User: The target is a DUF4825 domain-containing protein from Bacillales.

Target sequence: MKKISRYICFSMLMLLLLNGCGFNNGGNNSSSQDIFQHKGSVIGDNSAVINIIGQLQRNQEFEELSLETKEKPYGMSLTYGNIDSNITEKEYKEMAIYNATFLFALIDNAEWITFNFDDKYKIDRSQLQDWYDEDLNKFTNEEELETFVQKTIDENKINQLFTKS

Starting minibinder sequence: DLYEELKEEVERAIREGKSPEEINQMVSDIISEYLENGDLDPKEARLALLQLRQDLYELLKDNPDDEKYQELYENFTEMFRRLRALEESQ

Model: All structures and binding effects discussed here come from computer predictions, not from experiments.

User: The first step is D41Q, in a loop of the binder. How does it compare with the starting design, our reference?

Model: It ranks worse, so the reference stays. D41 has no lasting contact with the target, yet with glutamine the binder can no longer be placed reliably. Contacts don't explain this, though aspartate just ahead of a helix often caps it and may do so for helix 3.

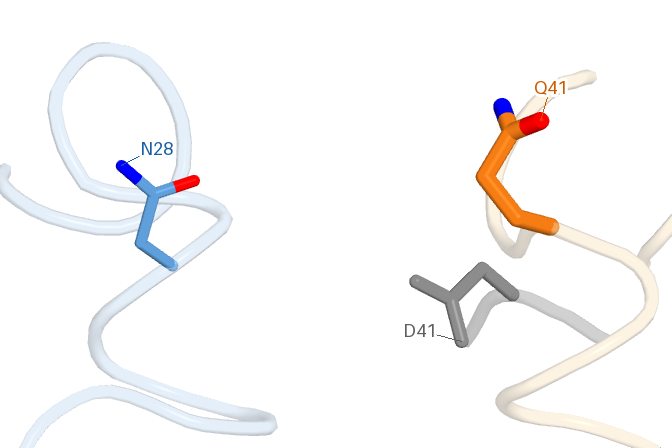
Binder swap D41Q near target N28, with the old side chain gray, the new one orange and target residues blue. Each close-up shows one of several predicted models, with close polar atoms joined by dashes; the discussion ignores those that don't recur across predictions.

User: What does Q51K do, in the binder's helix 3?

Model: The design is predicted to bind more tightly, and it becomes the reference. Q51 hydrogen-bonds to target S47 and rests against target S47 and I50. Lysine keeps all of this and, as the binder repositions, adds a hydrogen bond to target N51. Its longer, flexible chain probably helps it reach further along this target helix.

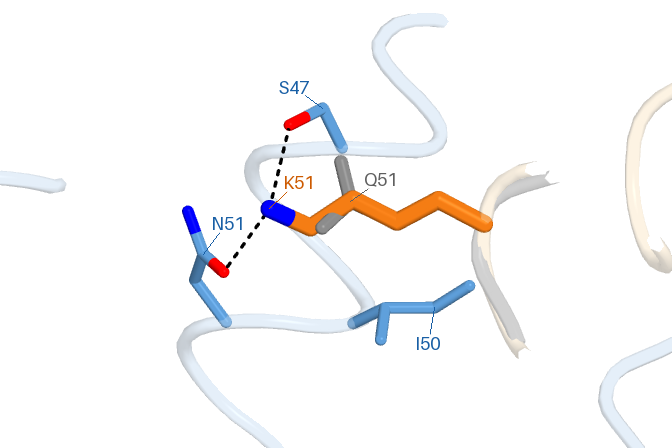
Binder swap Q51K with target S47, I50 and N51.

User: And E87D, in helix 4?

Model: Predicted affinity falls sharply, and the swap is dropped. E87 both lies against target Q60 and hydrogen-bonds to it, whereas aspartate keeps only the bond. The binder also moves, and its R46 loses a hydrogen bond to the backbone of target N59. The charge is unchanged, so the extra length of glutamate seems to matter.

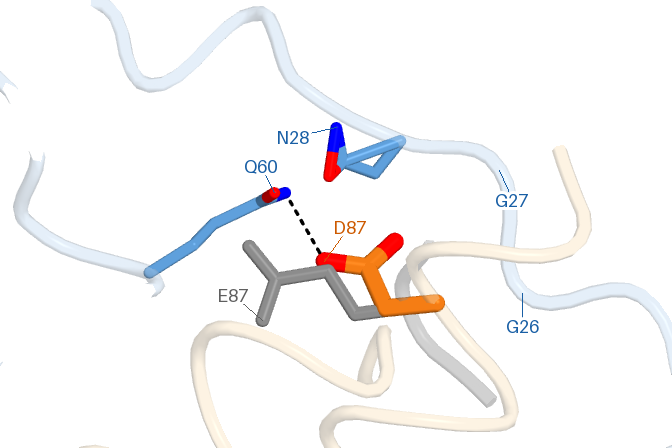
Binder swap E87D with target G26, G27, N28 and Q60.

User: How does E58S fare, in helix 3?

Model: It ranks worse and is set aside. E58 only grazes target L67, and serine makes no consistent contact. The binder settles differently, with its Y57 no longer resting on target S66. So faint a contact at position 58 hardly explains the result, and the effect may be indirect.

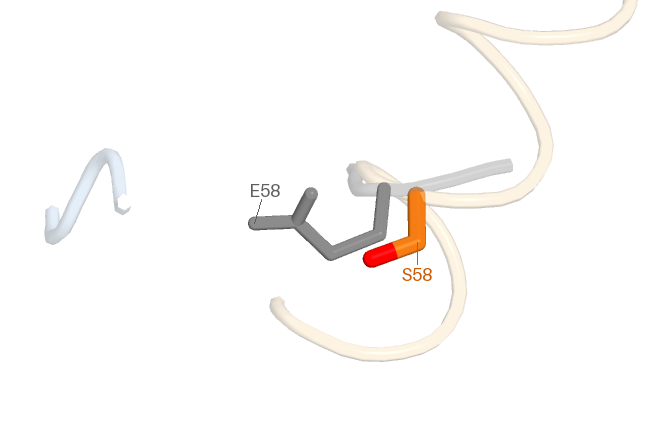
Binder swap E58S, with no target residue close enough to show.

User: What about R81L, in helix 4?

Model: Predicted affinity is about the same, so the reference stands. Neither side chain has a stable contact with the target. In the altered placement, binder Q25 meets target R6 and binder S28 meets target F10, but these additions near the target's N terminus bring no net benefit.

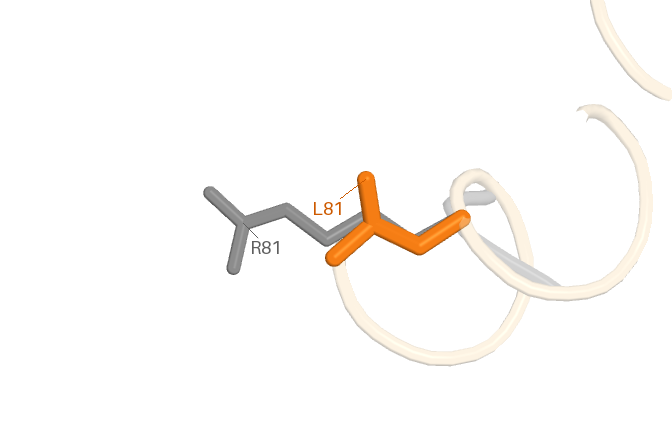
Binder swap R81L, with no target residue close enough to show.

User: The next step is Y57K, in helix 3. What happens?

Model: This design is predicted to bind better and takes over as the reference, carrying Q51K and Y57K. The tyrosine lies against E64 and S66 on a target strand. Lysine forms a salt bridge with E64 and hydrogen-bonds to S66 and the backbone of L65. A flexible chain ending in an amine appears to suit this acidic, polar patch better than an aromatic ring.

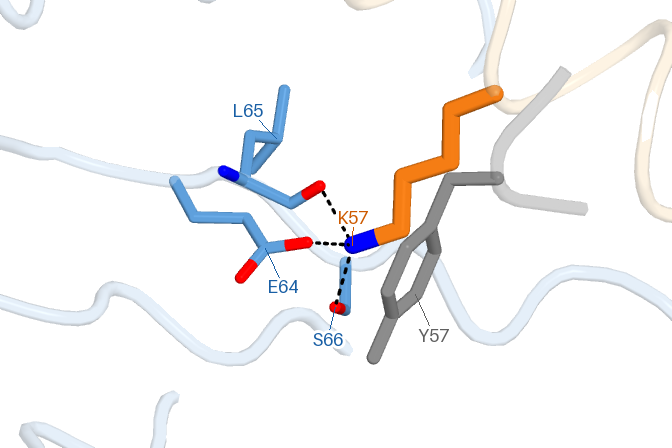
Binder swap Y57K with target E64, L65 and S66.

User: What is the outcome of L50I, in the same helix?

Model: It is predicted to bind more weakly, and leucine stays. Both side chains nestle against target I50 and F62, but isoleucine changes how the binder sits. Binder R46 loses a hydrogen bond to target N59, binder K61 loses its bond to the target's L67 backbone, and binder E87 comes off target Q60. Isoleucine branches closer to the backbone, which may fit this hydrophobic spot less well.

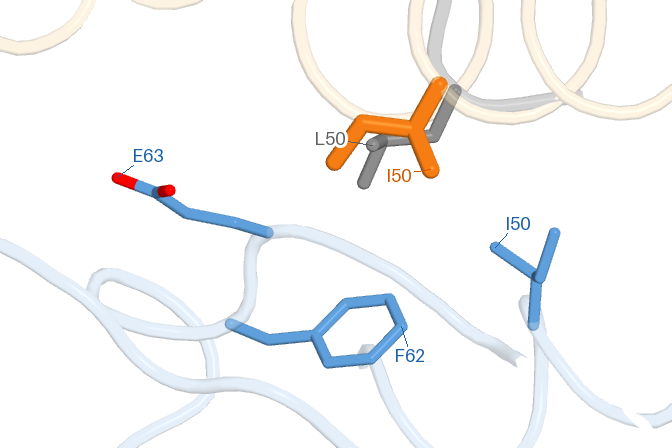
Binder swap L50I with target I50, F62 and E63.

User: And Q54K, a turn further along?

Model: That ranks far worse and is discarded. Q54 fits against target N46, I50 and L65 and hydrogen-bonds to the L65 backbone. With lysine there is no trustworthy model of the complex, so its contacts are unknown. A neutral amide plausibly suits this partly hydrophobic site, where a longer, charged chain would be hard to accommodate.

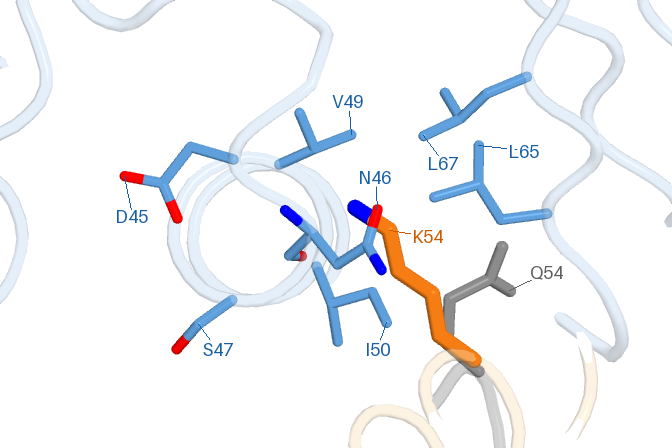
Binder swap Q54K, overlaid on the reference complex, with target residues including N46, I50 and L65.

User: Where does R84T, in helix 4, leave the design?

Model: It is predicted to bind much more weakly, so arginine is retained. R84 forms a salt bridge with target E63, leans on target Q60 and hydrogen-bonds to that residue's backbone. Threonine, short and uncharged, merely brushes Q60. The binder moves and brings its L35 and L86 against target L17 and M14, respectively, which apparently cannot make up for the loss.

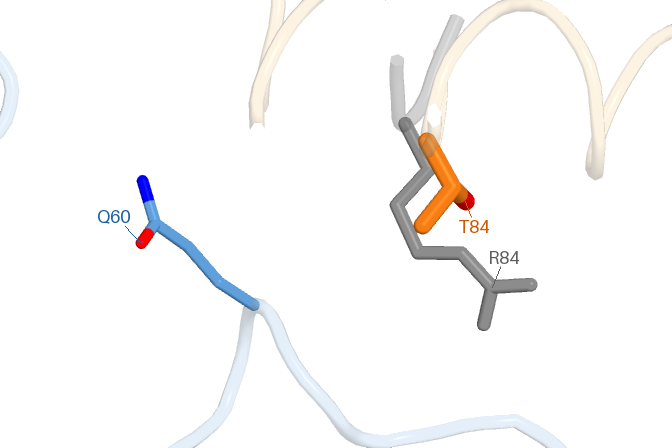
Binder swap R84T with target Q60.

User: What follows from L47D, in helix 3?

Model: Predicted affinity falls steeply, and the reference is unchanged. L47 covers target G54, where the absence of a side chain lets a nonpolar group come close to the target helix. The aspartate variant has no dependable placement. The likely reason is the cost of burying a charge there, perhaps along with aspartate's poor fit in helices.

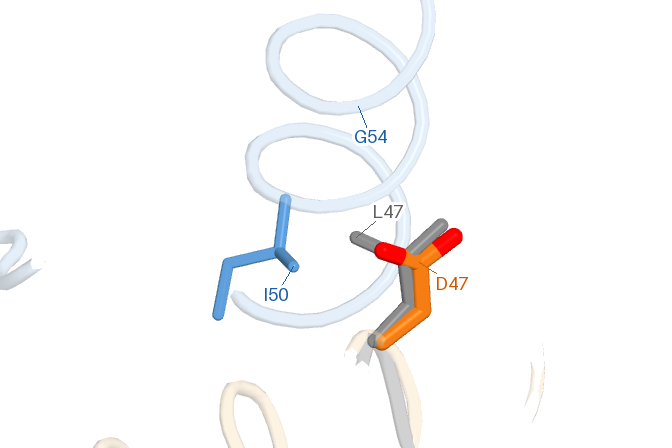
Binder swap L47D, overlaid on the reference complex, with target I50 and G54.

User: How about L83V, in helix 4?

Model: It ranks better, and L83V joins Q51K and Y57K in the reference. Neither leucine nor valine keeps up a contact with the target, so the contacts offer no explanation. The binder's placement does change, and the smaller side chain might adjust how its helices sit together.

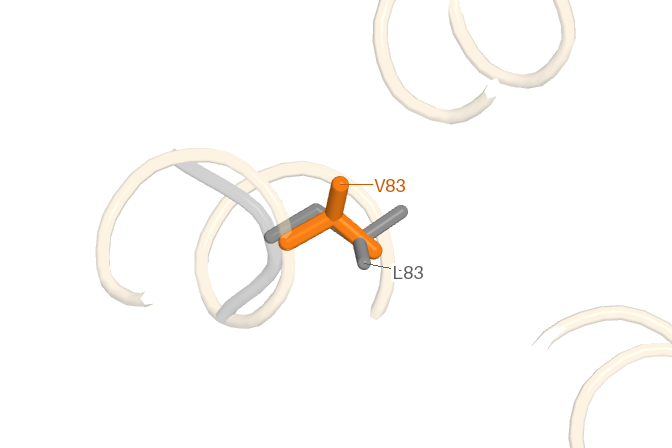
Binder swap L83V, with no target residue close enough to show.

User: Returning to position 57, what does K57R do?

Model: The design is predicted to bind worse, so lysine remains. Arginine lies against target E64 and preserves the salt bridge, but gives up the L65 backbone bond and both the bond and the packing with S66. As the binder moves, its R84 also stops resting on target Q60. Together with the tyrosine result, this suggests that the strand favors lysine's compact charged tip, and that charge alone is insufficient.

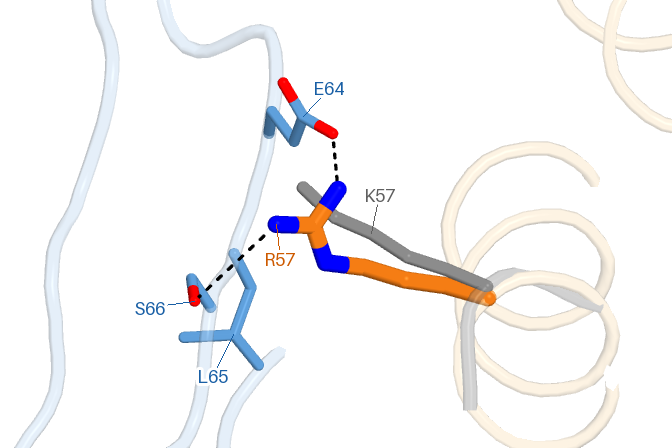
Binder swap K57R with target E64, L65 and S66.

User: What comes of E88A, near the end of helix 4?

Model: It ranks about level with the reference and is not adopted. E88 rests against target Q60, while alanine loses that contact and the binder readjusts. This contact looks dispensable, in contrast to the large effects of changing binder E87 or R84.

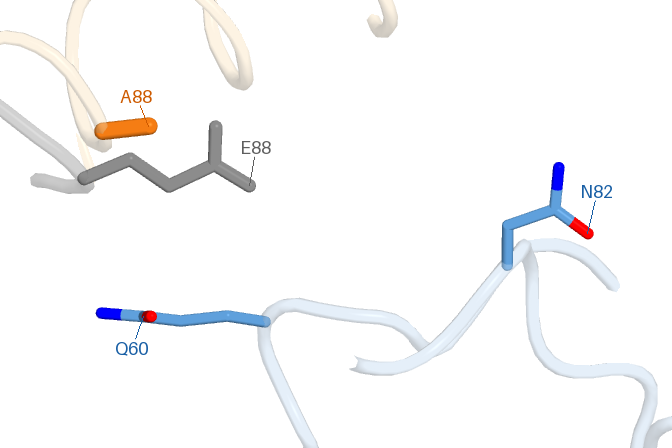
Binder swap E88A with target Q60 and N82.

User: And P42L, at the start of helix 3?

Model: Predicted affinity holds roughly steady, and proline stays. P42 has no regular target partner, and leucine just skims target L17 and N24. In the new arrangement, binder R81 forms a salt bridge with target E63 and binder R84 hydrogen-bonds to the target's F62 backbone, without improving the rank.

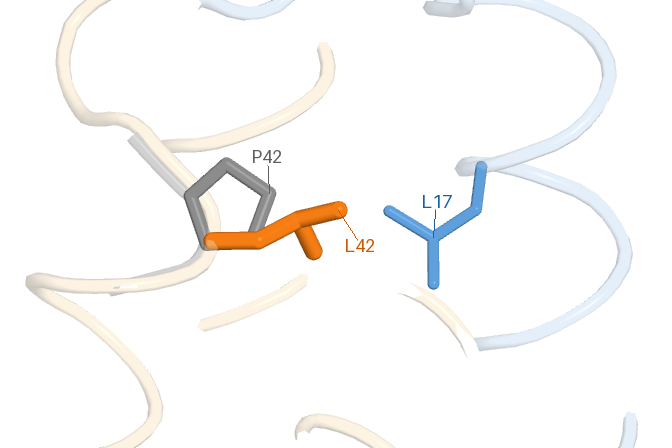
Binder swap P42L with target L17.

User: What does K61T do, toward the other end of that helix?

Model: It is predicted to bind about as well, leaving the reference in place. K61 hydrogen-bonds to the backbone of target L67, whereas threonine only lightly meets target K70. The binder moves and its E58 gains a hydrogen bond to target N46, which may offset the loss.

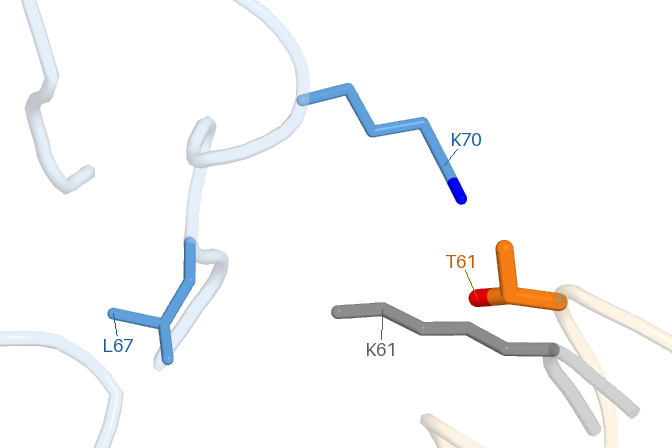
Binder swap K61T with target L67 and K70.

User: How does E22R turn out, in helix 2?

Model: The rank is essentially unchanged, and the swap is not carried forward. Neither residue engages the target consistently, which may be why reversing the charge matters little. With the binder repositioned, its R81 gains a salt bridge to target E63, while its R84 and E88 stop packing against target Q60.

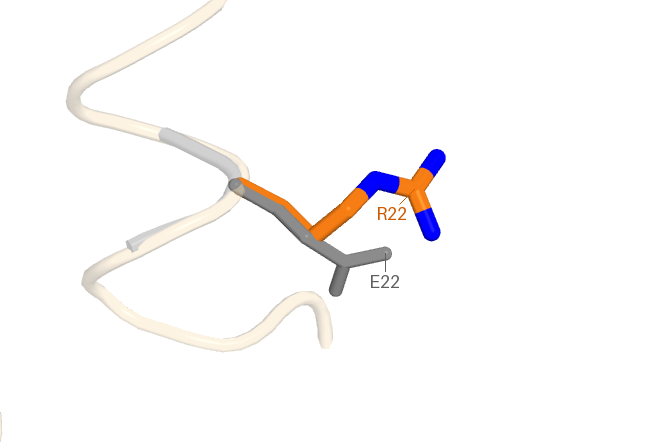
Binder swap E22R, with no target residue close enough to show.

User: Back at position 58, what about E58D?

Model: Predicted affinity hardly changes, so glutamate stays. E58 now grazes target N46 and L67, and aspartate makes a hydrogen bond to N46. The binder shifts, however, and its R84 and E88 lose their packing against target Q60. Since serine ranks worse here, an acidic side chain may be useful, although that comparison involves an earlier reference.

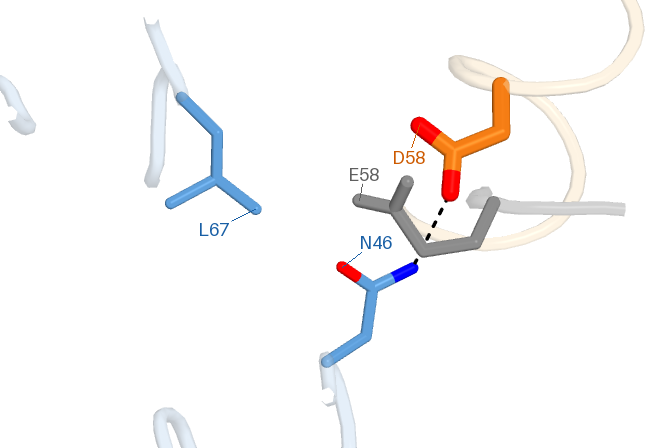
Binder swap E58D with target N46 and L67.

User: And D29S, in helix 2?

Model: This ranks much the same as the reference and is left out. D29 has only a glancing contact with target S11, which serine loses. Again the binder moves, and its R84 and E88 no longer lean on target Q60. Position 29 appears to contribute little.

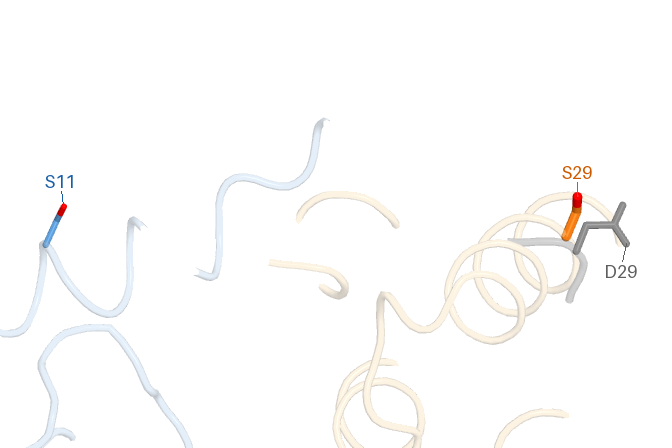
Binder swap D29S with target S11.

User: Which design is best overall?

Model: The reference carrying Q51K, Y57K and L83V ranks far better than the start, and its interface is predicted with confidence.

Final sequence: DLYEELKEEVERAIREGKSPEEINQMVSDIISEYLENGDLDPKEARLALLKLRQDLKELLKDNPDDEKYQELYENFTEMFRRVRALEESQ

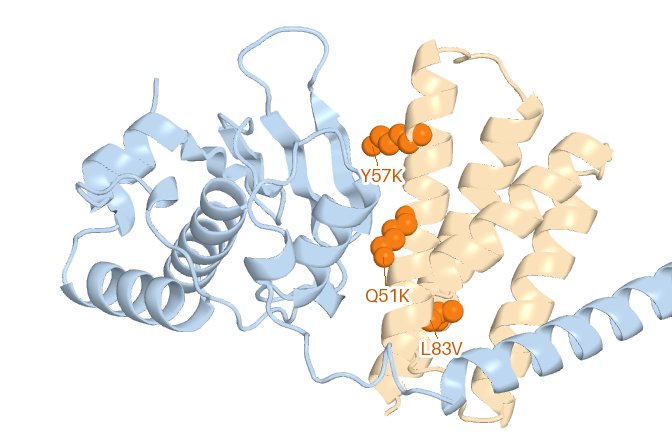
The final complex, with the target pale blue, the binder pale orange and side chains that differ from the start as orange spheres.

User: So what does this target want from a binder?

Model: The predictions favor a helix with a largely nonpolar center and polar side chains around it. On binder helix 3, that means L47 over target G54, L50 against target I50 and F62, and neutral Q54 beside target N46, I50 and L65. Lysine is preferred at binder position 51, reaching target N51, and at 57, engaging target E64, L65 and S66.

On helix 4, the predictions favor long side chains: R84 for target E63 and Q60, and E87 against Q60. Valine is preferred to leucine at 83 for reasons the contacts leave open. Binder K43, R46, R53 and Y73 also hydrogen-bond to the target, and Y3 and F80 rest against it, but their importance is untested.

The predictions argue most strongly against aspartate at binder position 47, lysine at 54, and shortening 84 to threonine or 87 to aspartate. They also disfavor isoleucine at 50, arginine at 57, serine at 58 and glutamine at 41. Positions 22, 29, 42, 61, 81 and 88 tolerate the swaps tried. Above all, they favor precise side-chain length and shape at the main contacts, where preserving only charge or hydrophobicity can still lower predicted affinity.